User: What surface does this minibinder cover on its target, a DUF159 family protein from Microbacteriaceae?

Target: MCASYGLDPRFDDHEYRDVVDAAVLEGLRSWAVGNDGEILRPTGKNLRNLNPILTGSSELELAWWGYLVNGAPASFASINTRSERLANAKGDLPARAIVPVSFWREMAKPSRVWHHFTAPDDGLLGLAAVTRPGRTSDGVDYTCYSIVMQPAAAHLAHVHDRMPLLISPGFAEDWLTTSNARGDLIDAAISASAPINETVRVTPAEDEKAAPRSTGGERLF

Starting binder: DDDYDDREFEELLKILERRVKYIHPAFEKFFLIEVIIFLPRRPLSRKNLKRLLRVIEKLERKVENEKVREELQKLREALERRLRR

Here is the predicted structure of the unmutated complex.
Amino acid sequence: MCASYGLDPRFDDHEYRDVVDAAVLEGLRSWAVGNDGEILRPTGKNLRNLNPILTGSSELELAWWGYLVNGAPASFASINTRSERLANAKGDLPARAIVPVSFWREMAKPSRVWHHFTAPDDGLLGLAAVTRPGRTSDGVDYTCYSIVMQPAAAHLAHVHDRMPLLISPGFAEDWLTTSNARGDLIDAAISASAPINETVRVTPAEDEKAAPRSTGGERLF
Amino acid sequence: DDDYDDREFEELLKILERRVKYIHPAFEKFFLIEVIIFLPRRPLSRKNLKRLLRVIEKLERKVENEKVREELQKLREALERRLRR
């Protein structure tokens, strides 16, 4: 499952300049400078669980990773959603979003070495997400997001058998704005992702081996 | 329950202090949301209340959106009342 990713303010946005407003890209870069290279993880609490996403109004939102139910994190796993479940859904898809990243990470097993998945030339990547509204117990409303996961491309599968569904620049408007979207939008997104999937590079990050478990740490496995 | 001990709160406050330095107009409402969710439900130490106030004051000066500025002013005044207790 994708349970961590990063955003480097030096990302190359060349592929997105005609698709996303310059002010949005500048805002994203400014946020990334302030994030100072911290890895983004689902904490289930506090401001570290709030990350920028792109929504259908072509605006950046600060959104809660995973779903909130009755004022608390959902009891079911909700930081990811399987593309197969969405493709086979009988009704309308939830509202969609795009999660902008410089890379995502997966931990290879049994070595427990983190691997970074990147675009060529420091390119920005967009991860597909679905959203729902949520409210904390103290009454704060959020957009909550779940990253859509698909089967990994063959050249990436040795690290993990799933990968985020990648949204190409050319598919972004359709992904974000299709009214009454159904499962066939998922099929179209998967088809559009195939060329991008083939460009993704994976590299081990030996200096990021899993930290020892701590009382404040989170178990993601 | 493991309440927000001072150490965890101070780590989150450091993050907010860094992010406010790089505010961009497109993110002004995001910073307001971060400040709102960052406010603990329990009393802050006087030290940490002063630190949070400094962040809010910096945001108030930097934001261009008048509605966001107005909400920050309300939060600042509320926290200043707590500091005077």

Expert: Two binder helices and their connecting loop cover the target's helix around Trp31, its stretch from Lys45 to Arg48, strand residues including Leu62 and Tyr142, and a loop carrying Asp138. All structures and outcomes here are computed, with no experiment behind them.

User: Each step alters the incumbent, the best binder so far. Binder Arg19, in the first helix, rests against target Trp31. Does Arg19 to Asn compromise recognition?

Expert: Yes, predicted recognition is severely compromised, and no reliable complex emerges. Asn is probably too short to lie along the tryptophan ring as arginine can.

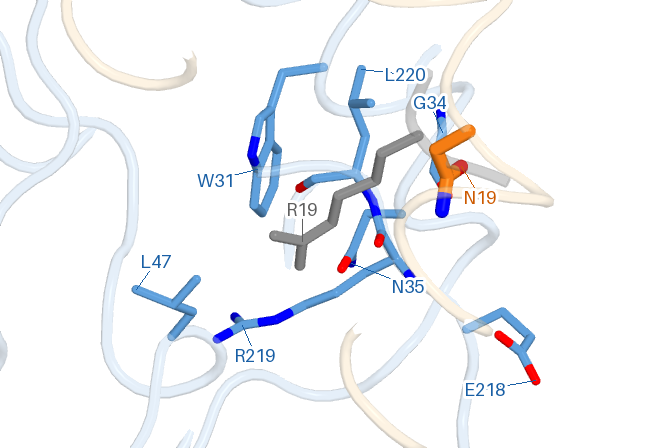
Arg19 to Asn near target Trp31 and Leu47, with the old side chain gray, the new orange and target residues blue. Each close-up shows one of several predicted models, with close polar atoms joined by dashes; a bond that most other predictions lack is treated as absent in the text.

User: Ile15, in the same helix, touches target Leu47 and Arg48. Which way does affinity move with Ile15 to Tyr?

Expert: Predicted affinity stays about level. Tyr keeps both contacts, suggesting room for a ring, though binder Arg18 nears the like-charged target Arg48 and binder Phe27 loses target Pro52. Ile15 stays.

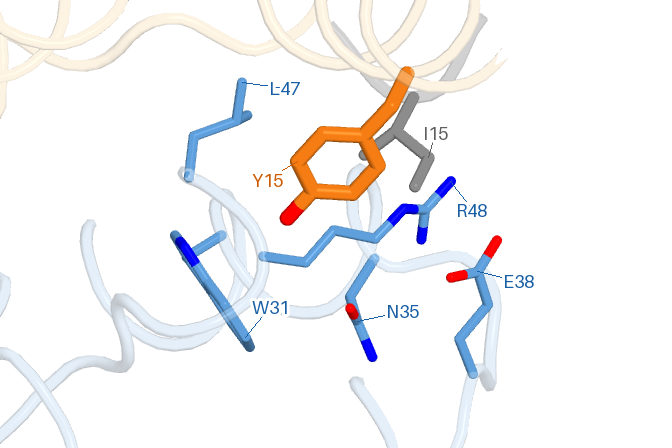
Ile15 to Tyr beside target Leu47 and Arg48.

User: Predict complex formation with Arg19 to Met plus Phe38 to Ile. Arg19 meets target Trp31, and Phe38, in the second helix, meets target Leu47.

Expert: It is predicted to be strongly disfavoured, with no dependable placement. Losing either arginine's charged tip or the aromatic ring could be responsible.

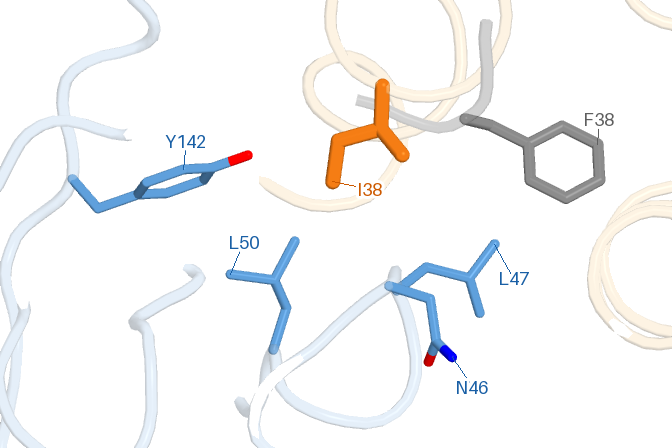
Phe38 to Ile near target Leu47 and Leu50, overlaid on the incumbent's pose.

User: Arg18 touches target Gly34 and Asp36, hydrogen-bonds to the Gly34 backbone and pairs with target Glu38. Suppose Arg18 to Val joins Arg19 to Glu at target Trp31. An upgrade?

Expert: No, a steep predicted downgrade, leaving the binding mode uncertain. Removing two positive charges and adding a negative one probably suits this acidic edge poorly, though the swaps' effects cannot be separated.

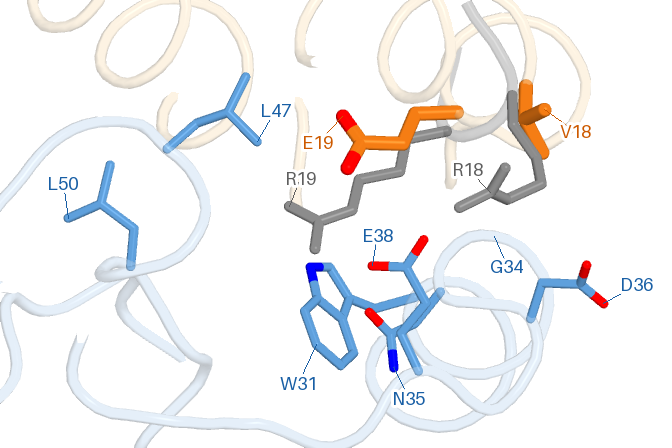
Arg18 to Val and Arg19 to Glu near target Trp31, Asp36 and Glu38, overlaid on the incumbent's pose.

User: Does Arg18 to Tyr alone, at that same acidic edge, improve binding, or is it a liability?

Expert: It's a serious predicted liability, with no convincing fit. Tyr is large but uncharged, so arginine's charge and flexible hydrogen bonding likely matter more than bulk.

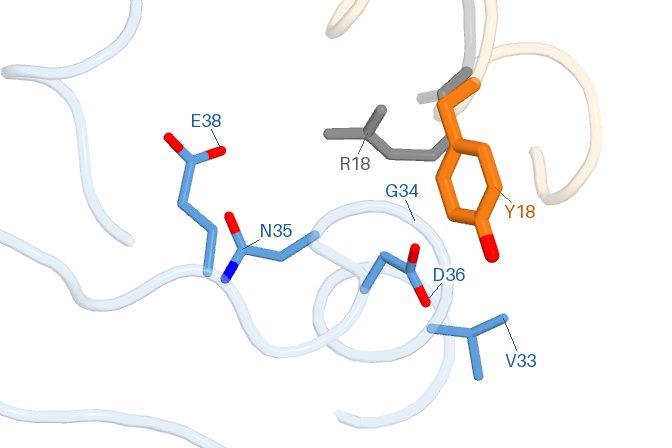
Arg18 to Tyr near target Gly34, Asp36 and Glu38.

User: Glu8, in the first helix, forms a salt bridge with target Lys45. Would Glu8 to Gln bind any differently?

Expert: Yes, more weakly in the prediction, and its placement is uncertain. Gln has nearly the same shape, which points to the missing charge.

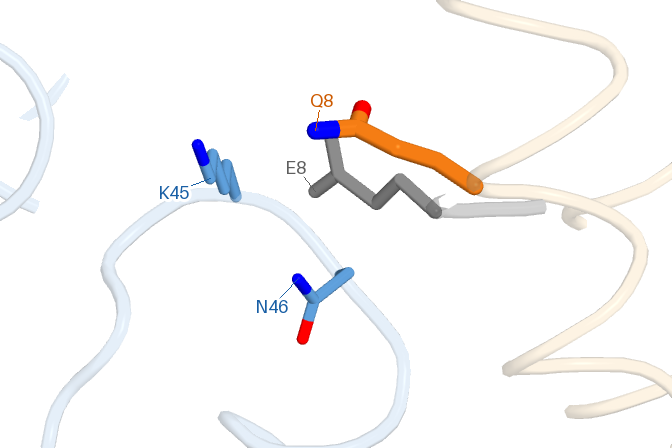
Glu8 to Gln beside target Lys45 and Asn46.

User: Phe30, in the second helix, lies against target Glu61 and Leu62. Does Phe30 to Lys compromise recognition?

Expert: Yes, heavily, and no credible complex is predicted. Despite the nearby glutamate, this spot seems to need a nonpolar surface.

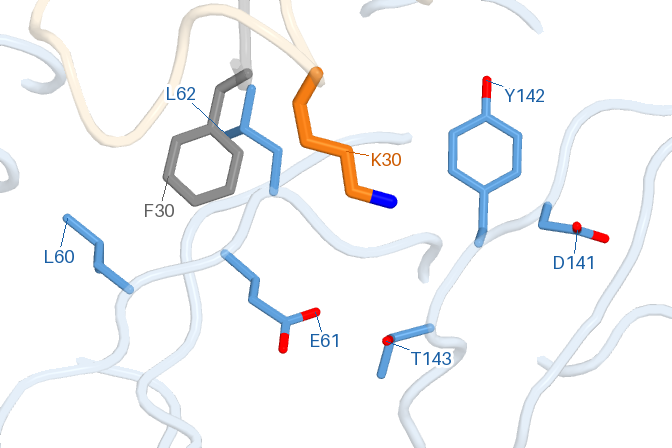
Phe30 to Lys near target Leu60, Glu61 and Leu62.

User: Ile23, in the loop, has no lasting target contact. Where does affinity go with Ile23 to Thr?

Expert: Upward, by prediction, making this the incumbent. Thr makes no lasting contact either, so any effect is presumably indirect. Binder Arg19 gains a hydrogen bond to the target's Leu47 backbone, binder Ile36 takes over target Val140 as binder Ile37 reaches target Asn46, and Arg18 loses its salt bridge.

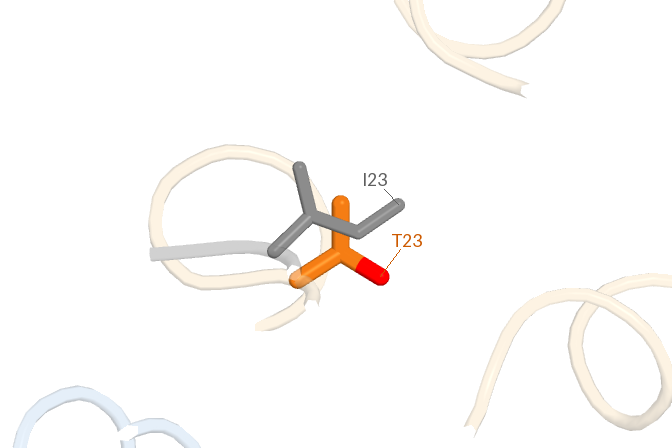
Ile23 to Thr, with no target residue close enough to draw.

User: Phe27, also in the loop, touches target Gly27, Trp31, Pro52 and Leu60. Predict complex formation with Phe27 to Ala.

Expert: It is predicted to be favoured, and Ala27 joins Thr23 in the incumbent. Ala only grazes target Gly27, and Arg19's new hydrogen bond goes. However, binder Glu8 hydrogen-bonds to target Asn46, and binder Glu11 pairs with target Arg48. Perhaps removing the ring lets the helices settle better.

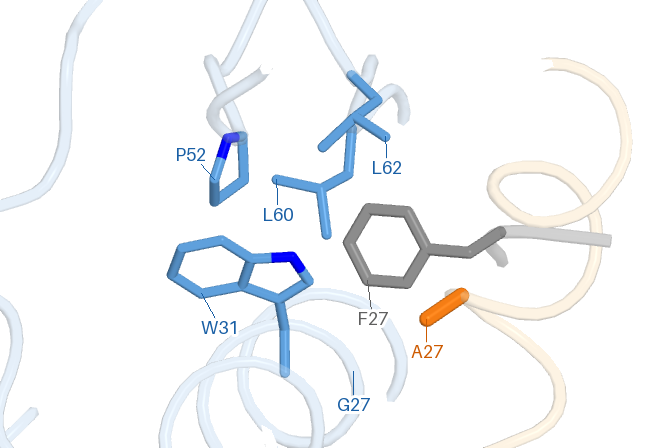
Phe27 to Ala near target Gly27, Trp31, Pro52 and Leu60.

User: Ile33, in the second helix, sits against target Leu50 and Tyr142. Would Ile33 to Lys be an upgrade?

Expert: No, a large predicted downgrade, without a trustworthy arrangement. Burying a charge against those hydrophobic side chains is probably costly.

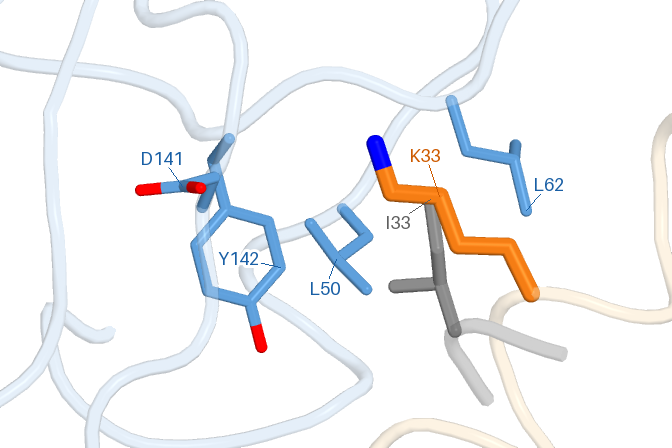
Ile33 to Lys near target Leu50 and Tyr142.

User: Its neighbour Glu34 touches target Leu62. Is Glu34 to Asn an improvement or a liability?

Expert: A major predicted liability, with no settled binding mode. Asn is shorter and neutral, so either reach or charge may matter.

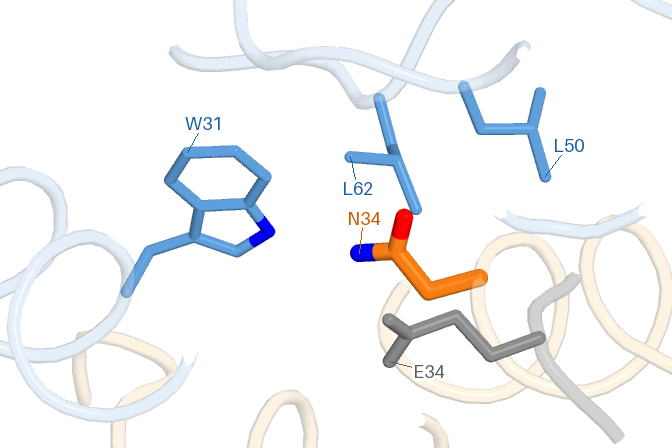
Glu34 to Asn near target Trp31 and Leu62, overlaid on the incumbent's pose.

User: Phe30 now covers target Trp31, Pro52 and Leu60 through Leu62. Ile37, along the same helix, touches target Asn46, Leu47, Leu50, Trp64 and Tyr142. Would Phe30 to Ser with Ile37 to Phe bind differently?

Expert: Yes, far more weakly in the model, which finds no reliable fit. Ser may leave a gap, Phe may crowd its neighbours, or both.

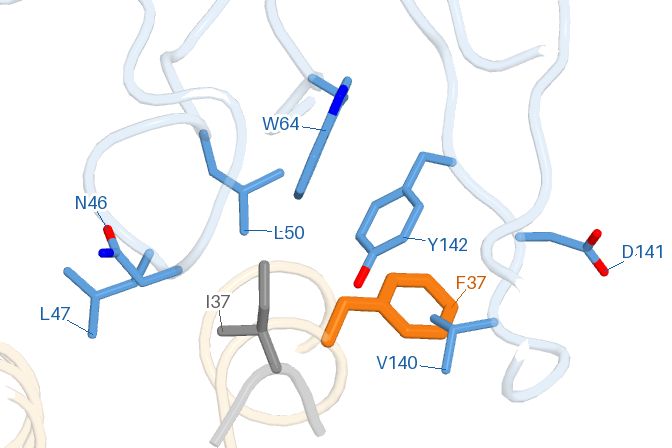
Ile37 to Phe near target Leu47, Trp64 and Tyr142, overlaid on the incumbent's pose.

User: Loop residue Ala26 skims target Ala23, Val24 and Gly27, while Leu39, in the second helix, brushes target Asp138. Do Ala26 to Gly and Leu39 to Ile compromise recognition?

Expert: Yes, predicted recognition suffers badly. Gly still skims target Ala23 and Gly27, while Ile makes no lasting contact. Binder Glu34 gains target Leu47, but hydrogen bonds to target Asn46 and Leu60 disappear, as does Ile37's contact with target Trp64. A floppier loop or a less helix-friendly Ile might explain it.

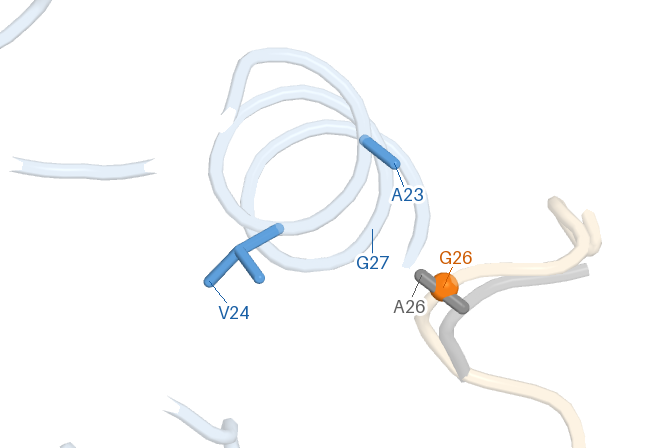
Ala26 to Gly near target Ala23, Val24 and Gly27.

User: Phe38 rests on target Leu47. Which way does affinity move with Phe38 to Ala alone?

Expert: Sharply downward in the prediction, with the placement unresolved. A methyl group probably cannot cover the leucine as the ring does.

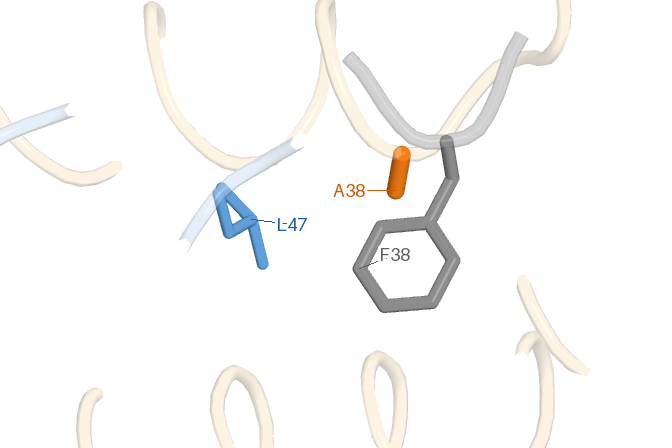
Phe38 to Ala beside target Leu47.

User: Predict complex formation for Phe30 to Lys on this incumbent, where the ring spans the target's patch from Trp31 to Leu62.

Expert: It is again predicted to be strongly disfavoured, with no dependable structure. Every replacement tried here is polar, consistent with a need for hydrophobic cover.

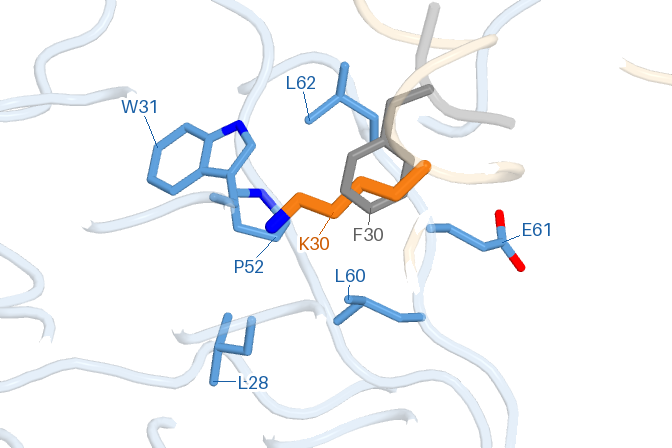
Phe30 to Lys near target Trp31, Pro52 and Leu62, overlaid on the incumbent's pose.

User: Suppose Glu34, against target Leu62, goes to Val. An upgrade?

Expert: No, a large predicted downgrade, with no convincing complex. A greasier side chain is apparently not enough. Like Asn, Val lacks glutamate's length and charge, and suits helices less well.

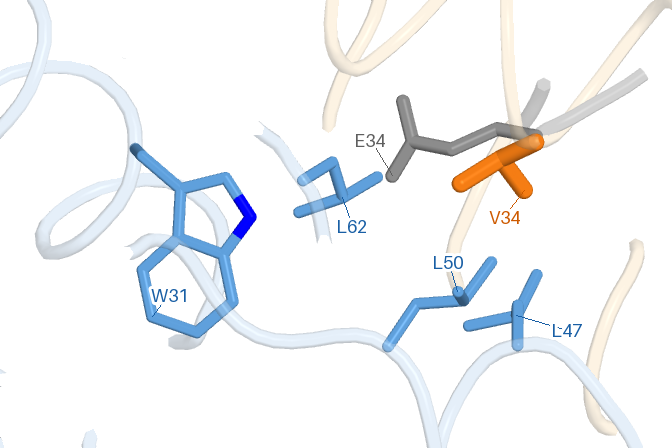
Glu34 to Val near target Leu47 and Leu62, overlaid on the incumbent's pose.

User: Leu12, in the first helix, touches target Asn46, Leu47 and Arg48. Lys29, in the second, pairs with target Glu59 and hydrogen-bonds to the target's Leu60 backbone. Do Leu12 to Asp and Lys29 to His improve binding, or are they a liability?

Expert: They improve predicted binding, and both enter the incumbent. Asp keeps target Asn46 and Leu47 and adds a hydrogen bond to the Leu47 backbone. His keeps the Leu60 bond without the salt bridge. Binder Glu34 gains target Leu47, while binder Glu11 loses target Arg48. The new hydrogen bond may help, but neither swap is tested alone.

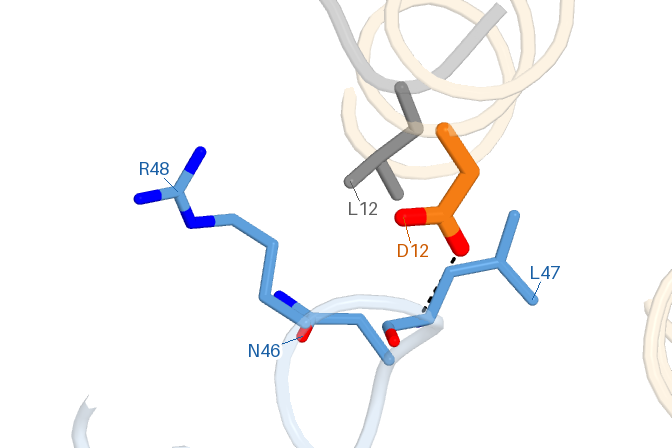
Leu12 to Asp beside target Asn46, Leu47 and Arg48.

User: Which design comes out best overall?

Expert: That one, carrying Asp12, Thr23, Ala27 and His29. It is predicted to bind far better than the start, with a confidently modelled interface.

Final binder: DDDYDDREFEEDLKILERRVKYTHPAAEHFFLIEVIIFLPRRPLSRKNLKRLLRVIEKLERKVENEKVREELQKLREALERRLRR

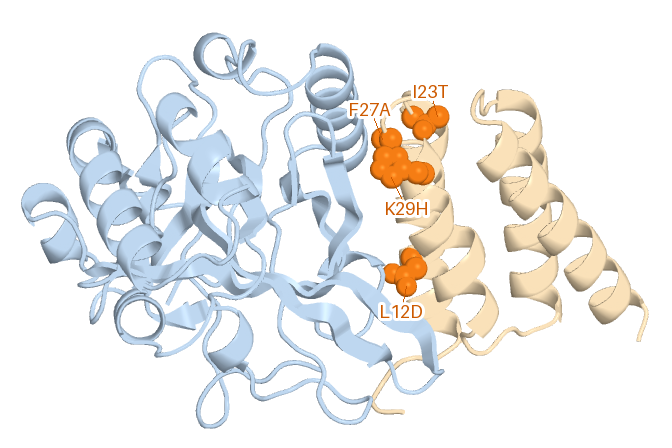
The final complex, target pale blue and binder pale orange, with side chains that differ from the start as orange spheres.

User: What does this target want from a binder?

Expert: The predictions favour a hydrophobic second helix: Phe30 over target Trp31, Pro52 and Leu62, Ile33 against target Leu50 and Tyr142, and Phe38 on target Leu47 and Trp64, with the long Glu34 among them. On the first helix, they favour Arg18 at the target's Gly34 backbone, Arg19 along target Trp31, and acidic Glu8 facing target Lys45. Binder position 15 accepts Ile or Tyr, and the loop does better with the smaller Thr23 and Ala27. Asp12 and His29, both bonding to target backbone, are supported only together.

The predictions argue against lysine at binder positions 30 and 33, shorter side chains at 19, 34 and 38, neutralising 8 or 18, and combining Gly26 with Ile39.